Biochemist: The starting design is a 73-residue minibinder: MVKLKDVVKELKELYEDDDDGTAEDYVDFINEKQGKADPSEDLGFLFLAAMVAYLAENNPDGIEKFLDFLLDQ

Its target is a bacterial BFN domain-containing protein: MVDRSNDRISLRVAYLITGIHAVPGSNLLLLESSDEPDSVIPVVIGHREAEAIREGLTQNYKERPSPYDLFVNMVEIADQEVVEVLIDKVKKGAYHAKITIVVNDKKIQLDSRTSDAISIALRTHSPFFTTREVFELSRRDKSQYAALIQKQPKITNDEKDGSEFKDFLDEANLEELQEE

Predicted structure:
Amino acid sequence: MVDRSNDRISLRVAYLITGIHAVPGSNLLLLESSDEPDSVIPVVIGHREAEAIREGLTQNYKERPSPYDLFVNMVEIADQEVVEVLIDKVKKGAYHAKITIVVNDKKIQLDSRTSDAISIALRTHSPFFTTREVFELSRRDKSQYAALIQKQPKITNDEKDGSEFKDFLDEANLEELQEE
Amino acid sequence: MVKLKDVVKELKELYEDDDDGTAEDYVDFINEKQGKADPSEDLGFLFLAAMVAYLAENNPDGIEKFLDFLLDQ
């Protein structure tokens, strides 16, 4: 059988777009498959969800653990394991996910919104997937987001107290960015 | 809208009516309720489901103590 119903489309975070002035407080997560790099799945997320995903992407360890760090620690202390995340449904633009954990060799699926599941997957280094059905329903041409992608600032702290020092750093960083 | 604390109460009633539930039975119940709750409580539901799954597999008698602890908050 060439059409495996369990075949999952592997995803990764391609872009996390924040600071969208036209939609304050909303952020855009673009997920892509390595098999179809010209397509993305756009997921609209809130500010807190975007920050949690950014922390997972950069592995920026804060002095105080986030709730996602605490969840992962609890799973590890209890000898459970997060083995995968699957984005399995989309309805009216809302994405649903399942987090599969192993408890005493038994797989248990936890329901989750997709942003939380991705934050957990990034922290556990777990693969995350979607189904062919969700991918086909949700994918968009990446070129539709080109302007937003080009405006995306680097993942840095947004500090204003060092403006003179920032001007010096921005001059150096701007030359580096423009060589691309 | 379903609240996490109300789900804890319902889960305790479910346990008292039939303490022979499996980890999957408890998690299926929690997942169904989570689908009717505010997304802001999503992590709370994840913590509840993971802990109850652990207890159901390793220390089923501890489920009632855990739920009682949560309700005393």
């Amino acid at each position: 059988m060439v059409d495996r119903s369990n075949d999952r489309i592997s995803l990764r975070v391609a872009y996390l777009i924040t600071g969208i002035h036209a939609v304050p407080g909303s952020n855009l997560l673009l997920l892509e498959s390595s098999d179809e790099p010209d397509s993305v799945i756009p997921v609209v997320i809130g500010h807190r969800e975007a920050e949690a995903i950014r922390e997972g992407l950069t592995q920026n360890y804060k002095e105080r653990p986030s709730p996602y760090d605490l969840f992962v620690n609890m799973v590890e202390i209890a000898d459970q394991e997060v083995v995968e995340v699957l984005i399995d449904k989309v309805k009216k633009g809302a994405y649903h996910a399942k987090i599969t954990i192993v408890v005493n060799d038994k797989k248990i699926q936890l329901d989750s919104r997709t942003s939380d599941a991705i934050s957990i997957a990034l922290r556990t280094h777990s693969p995350f997937f979607t189904t062919r059905e969700v991918f086909e329903l949700s994918r968009r041409d990446k070129s539709q987001y080109a302007a937003l992608i080009q405006k995306q600032p680097k993942i840095t702290n947004d500090e204003k107290d060092g403006s003179e020092f920032k001007d010096f750093l921005d001059e150096a960083n701007l030359e580096e960015l423009q060589e691309e | 809208m379903v609240k996490l604390k109300d789900v804890v109460k319902e889960l305790k009633e479910l346990y008292e009516d039939d303490d022979d539930g499996t980890a999957e039975d408890y998690v299926d119940f929690i997942n169904e309720k989570q689908g009717k709750a505010d997304p802001s409580e999503d992590l709370g539901f994840l913590f509840l489901a993971a802990m109850v799954a652990y207890l159901a597999e390793n220390n089923p008698d501890g489920i009632e103590k855990f739920l009682d602890f949560l309700l005393d908050q």

How does the binder sit?

Structural biologist: The structures are computer models, and the effects on binding are predicted from them, not measured. Binder helix 3 lays L43, L46, F47, A50 and M51 across a hydrophobic patch around the target's F71. At one end, binder D42 meets target S112, R113 and D116; at the other, binder E57 forms a salt bridge with target K106. From helix 2, N31 hydrogen-bonds to the target backbone at Q109 and D111.

Biochemist: Each step mutates the working design, the best binder so far. What do P39->A and L43->K do?

Structural biologist: They are predicted to weaken binding greatly. P39 touched target R113, and L43 target P67 and Y68; the variant cannot be placed reliably. Burying lysine's charge may be costly, but neither mutation is isolated.

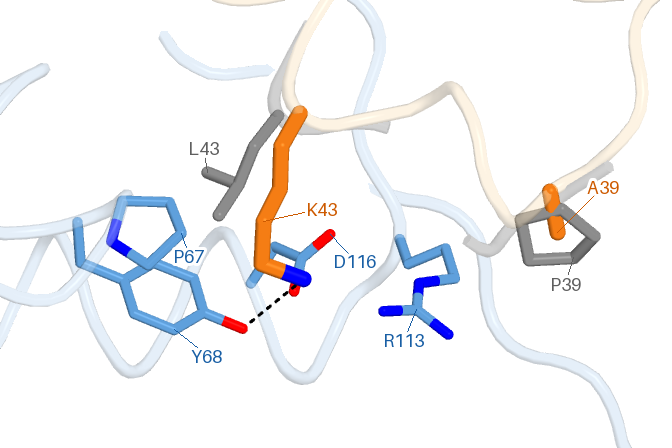
L43->K and P39->A, with old side chains gray, new ones orange, and target P67, Y68, R113 and D116 blue. Here and below, any dashes link polar atoms that lie close in one sampled model; some don't hold up in repeat predictions, and the text doesn't count them.

Biochemist: And E57->D?

Structural biologist: Predicted binding is much weaker, with no dependable pose. Aspartate keeps the charge but may be too short to reach target V103 and K106 as glutamate did, and it favors helices less.

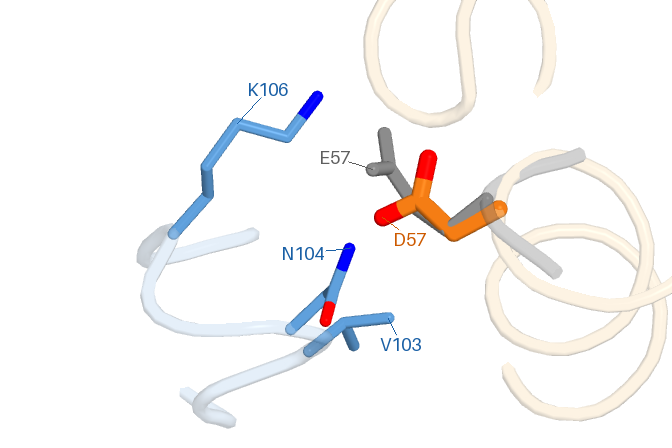
E57->D beside target V103, N104 and K106.

Biochemist: What about P39->L with A53->M?

Structural biologist: That design is predicted to bind far worse, and its placement is uncertain. A53 only grazed target V103. Added bulk there, or losing the loop proline against target R113, could be responsible.

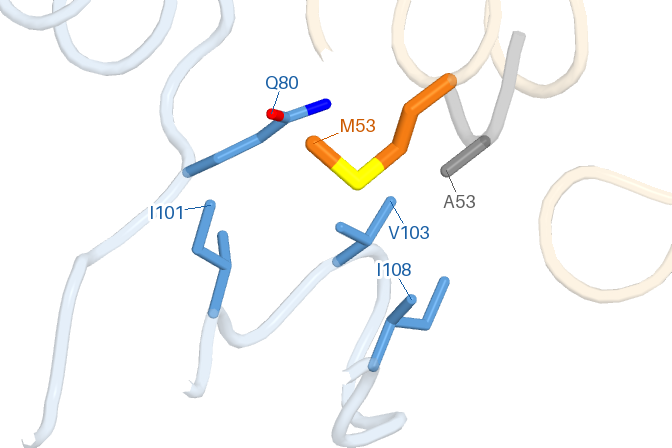
A53->M near target I101, V103 and I108.

Biochemist: How does L46->V fare?

Structural biologist: It is predicted to weaken binding. The shorter valine still meets target F71 and S112 but loses I99 and L110, probably leaving a hydrophobic pocket underfilled.

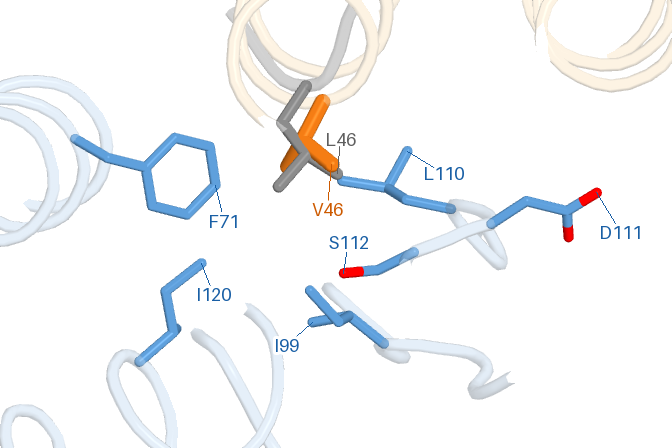
L46->V among target F71, I99, L110 and S112.

Biochemist: And L43->M?

Structural biologist: Predicted binding is much stronger, and this becomes the working design. Methionine keeps leucine's contacts with target P67 and Y68 and adds F71, D116 and I120. Its long, flexible chain apparently fills space that branched leucine cannot reach.

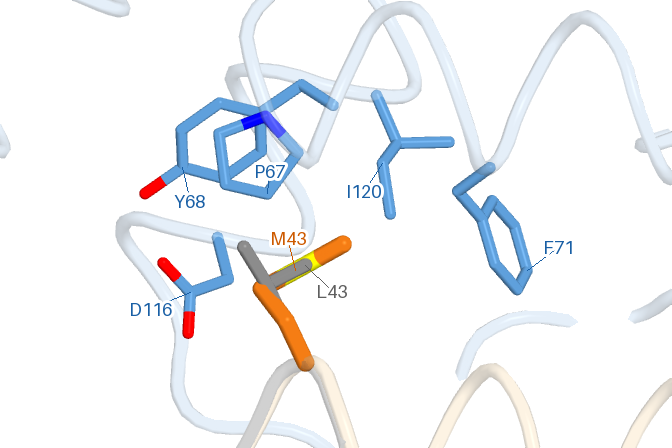
L43->M with target P67, Y68, F71, D116 and I120.

Biochemist: What does D42->S do?

Structural biologist: Predicted binding is about the same, so D42 stays. Aspartate hydrogen-bonds to target S112 and the R113 backbone but lies near the negative D116. Serine bonds to R113 and D116, perhaps offsetting lost contact with relief from repulsion.

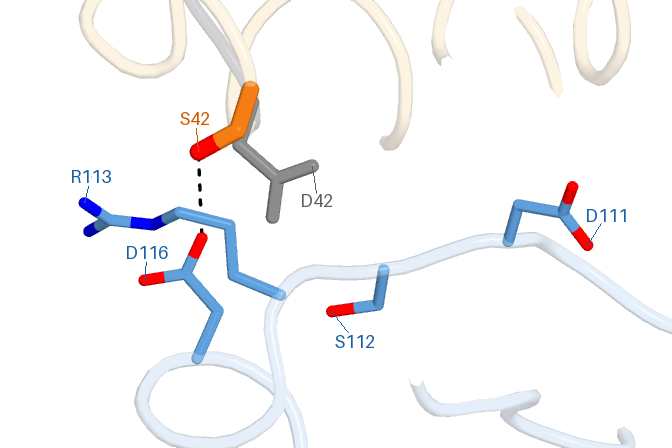
D42->S beside target S112, R113 and D116.

Biochemist: L46->R together with N58->D?

Structural biologist: The pair is predicted to weaken binding sharply, leaving no credible pose. N58 hydrogen-bonded to target N104, while L46 filled the hydrophobic pocket. A charge in that pocket is a plausible cause, though either mutation may contribute.

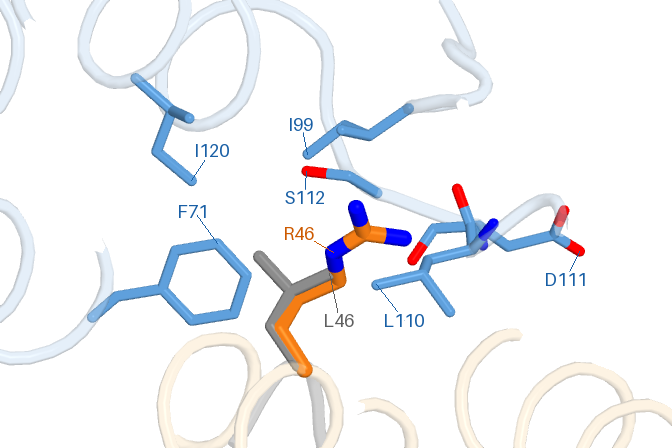
L46->R, laid onto the earlier design's pose, among target F71, I99 and L110.

Biochemist: What about N31->Q, L46->Y, A50->L and Y54->D?

Structural biologist: Predicted binding is far weaker, and the arrangement is unresolved. Larger residues at 46 and 50 may crowd target F71, while N31's backbone bonds and Y54's contact with target A78 are also at risk.

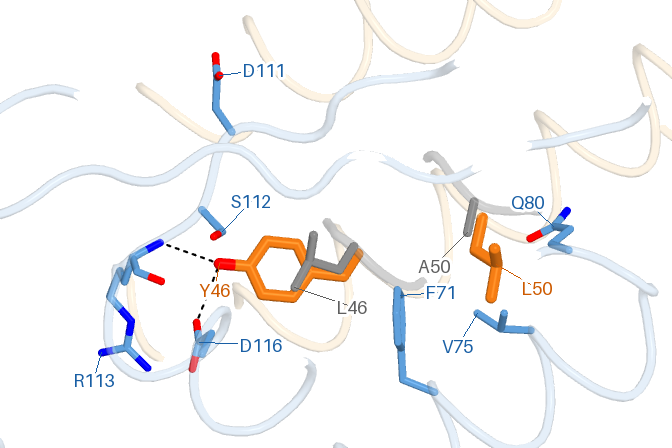
L46->Y and A50->L near target F71, Q80 and S112.

Biochemist: And L46->F alone?

Structural biologist: It is predicted to bind much worse, with no trustworthy placement. Phenylalanine is hydrophobic too, so its rigid ring probably fits poorly where leucine nestled among target F71, I99 and L110.

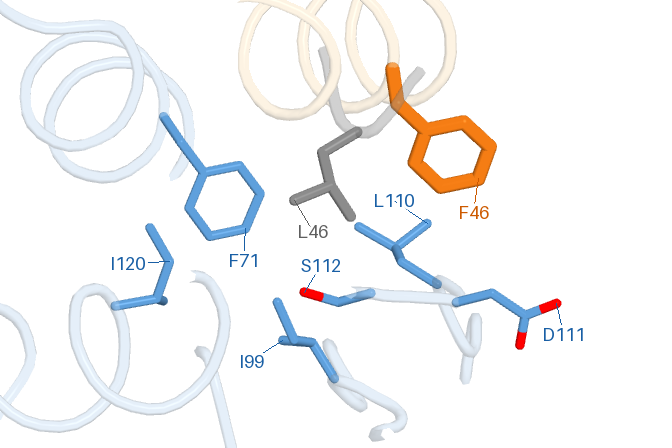
L46->F among target F71, I99, L110 and S112.

Biochemist: How about M43->L with E57->Y?

Structural biologist: Predicted binding is much weaker. Leucine retreats to target P67 and Y68, undoing the earlier gain, which probably explains much of this. Y57 rests against target V103, N104 and K106 without the salt bridge. Elsewhere, binder Q34 gains a bond to the target's D111 backbone, and binder V27 loses target L110.

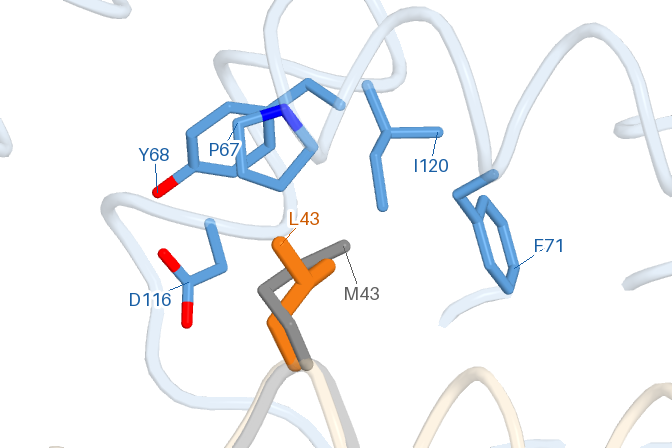
M43->L with target P67, Y68, F71 and I120.

Biochemist: What follows from A23->R, Q34->A, D42->F and Y54->D?

Structural biologist: They are predicted to weaken binding greatly, and the binder sits differently. F42 lies against target F71, I101 and L110, away from aspartate's polar partners. R23 gains a salt bridge to target D79, but positions 34 and 54 lose target D111 and A78. The new contacts apparently cannot replace the original fit.

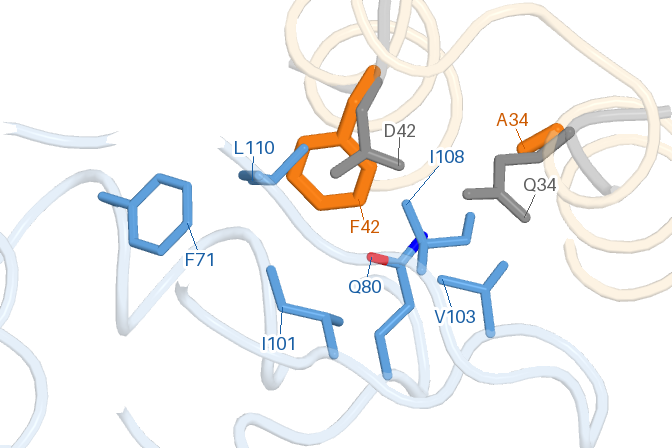
D42->F and Q34->A, with the old binder laid onto the new pose, near target F71, I101, V103 and L110.

Biochemist: And D42->S with A49->G?

Structural biologist: This design is predicted to bind better, and both mutations carry forward. S42 hydrogen-bonds to target D116, replacing a like-charge pairing. Serine alone made little difference, so G49 seems to matter, by itself or in combination. The contacts don't explain how: like alanine, it only brushes target L110.

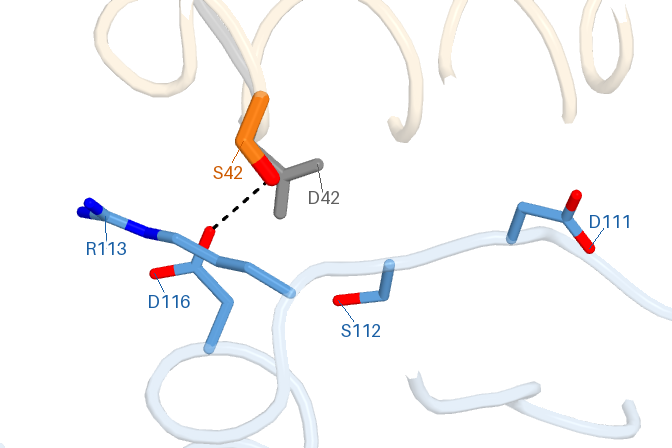
D42->S near target D111, S112, R113 and D116.

Biochemist: What about E24->K, M43->V, F47->H and A53->M?

Structural biologist: Predicted binding is weaker. K24 loses the salt bridge to target K106, and V43 loses target F71 and D116. These losses seem to outweigh the gains: H47 keeps phenylalanine's neighbors and bonds to the target's P67 backbone, while M53 settles against target I101, V103, I108 and L110.

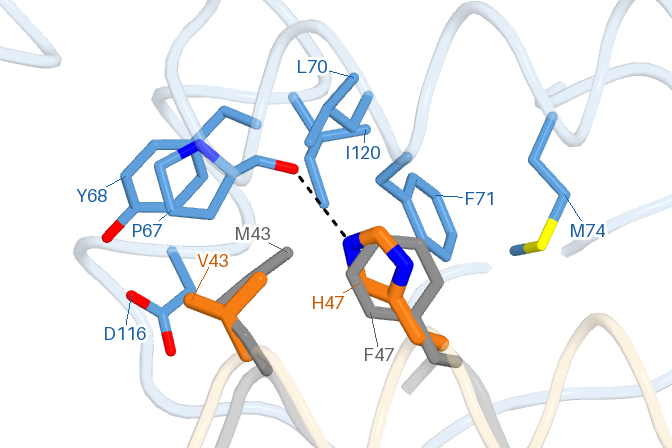
F47->H and M43->V with target P67, Y68, L70, F71 and M74.

Biochemist: N31->P, S42->R, A50->I and N58->P?

Structural biologist: Together they are predicted to weaken binding severely, and no reliable pose emerges. Prolines can disrupt helices and cannot make the asparagines' hydrogen bonds. R42 might also repel target R113, and I50 crowd target F71.

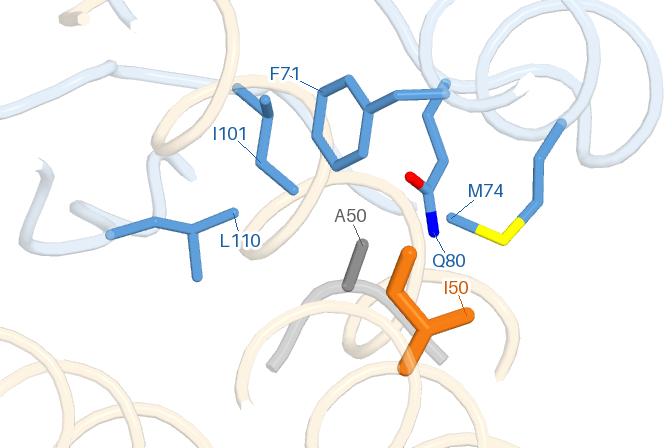
A50->I, laid onto the earlier design's pose, near target F71, M74 and Q80.

Biochemist: What does D72->S do?

Structural biologist: Predicted binding is essentially unchanged, so it is not kept. Neither residue at this helix 4 position makes lasting contact with the target.

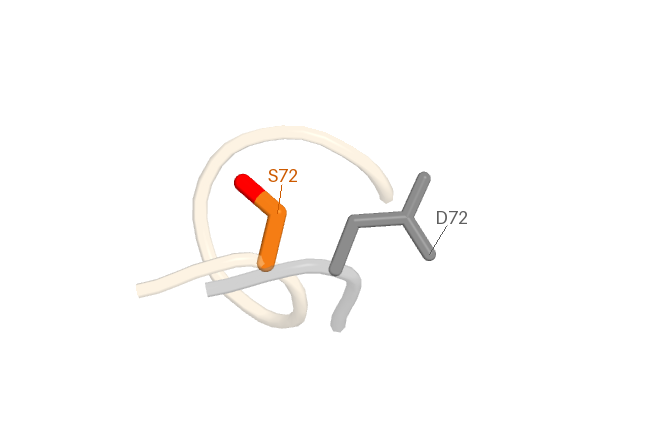
D72->S, with no target residue close enough to draw.

Biochemist: How do V2->I, Q34->Y, E57->V and G62->E fare?

Structural biologist: They are predicted to strengthen binding, and all join the working design. Y34 keeps target D111, adds S112 and hydrogen-bonds to the R113 backbone. V57 gives up the salt bridge but touches target V103 and N104. Binder S42 gains a bond to target S112 and binder A53 meets target I108, while binder N31 loses target L110. Positions 2 and 62 make no steady contact. Tyrosine's broader reach may help, but no variant isolates it.

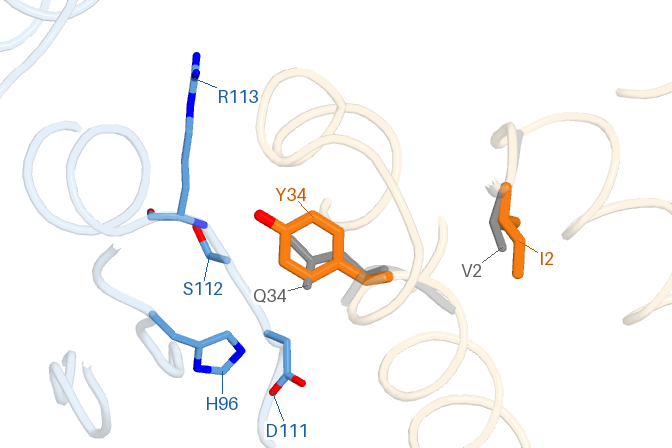
Q34->Y and V2->I, with target H96, D111, S112 and R113.

Biochemist: And D20->K, Y34->R, M43->I and D72->S?

Structural biologist: That variant is predicted to bind worse. Branched I43 loses target F71, D116 and I120. R34 and S42 lose bonds to the target's R113 backbone, and S42 also to target S112. These losses probably matter more than positions 20 and 72, which lack steady target contact.

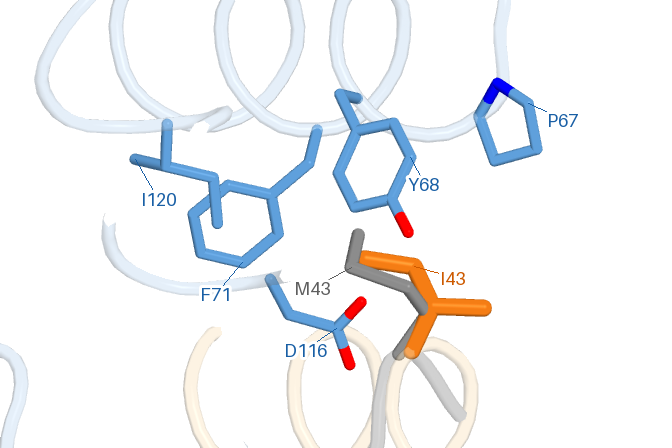
M43->I with target P67, Y68, F71, D116 and I120.

Biochemist: What about L46->S with N58->Y?

Structural biologist: Predicted binding is weaker. Small, polar S46 retains only target F71, and Y58 touches target N104 without asparagine's hydrogen bond. Either loss could contribute.

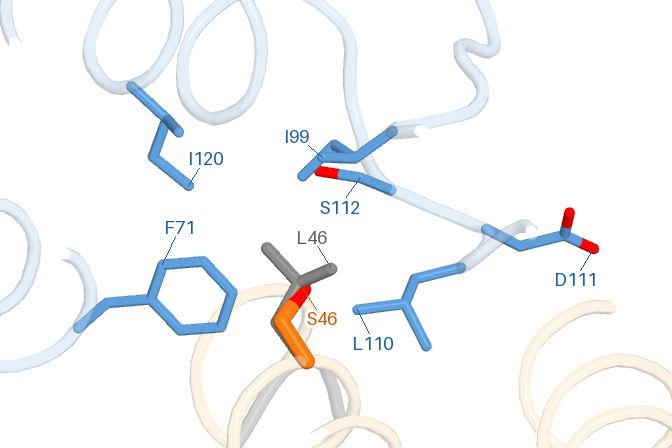
L46->S among target F71, I99, L110 and S112.

Biochemist: Which design comes out best overall?

Structural biologist: The one carrying V2->I, Q34->Y, D42->S, L43->M, A49->G, E57->V and G62->E. Its interface is confidently modelled, and it is predicted to bind far better than the start: MIKLKDVVKELKELYEDDDDGTAEDYVDFINEKYGKADPSESMGFLFLGAMVAYLAVNNPDEIEKFLDFLLDQ

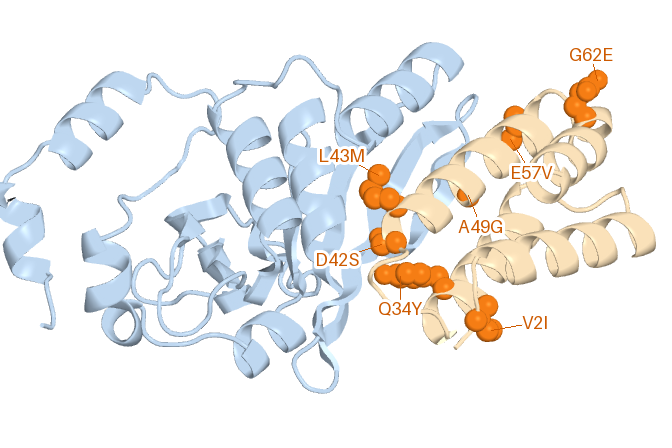
The whole final complex, with the target pale blue, the binder pale orange and side chains that differ from the start as orange spheres.

Biochemist: So what does this target want from a binder?

Structural biologist: The predictions favor a helix whose hydrophobic side chains closely fit the patch around target F71. Binder position 43 does best with long, flexible methionine; leucine, valine and isoleucine reach less of the target. Position 46 prefers leucine to either smaller valine or bulkier phenylalanine. F47, small A50, M51 and Y54 complete that face.

Around it, they favor hydrogen bonds: binder N31 and Y34 to the target backbone, a small neutral S42 beside target D116, and N58 to target N104. Y34, S42 and G49 are supported only as parts of combinations. The same goes for V57, which suggests that its position can do without a salt bridge, although aspartate fares badly there.

They argue against resizing position 46 or shortening 43 and, less certainly because those mutations came in groups, against charges in the hydrophobic face, bulk at 42 or 50, and prolines in the contacting helices.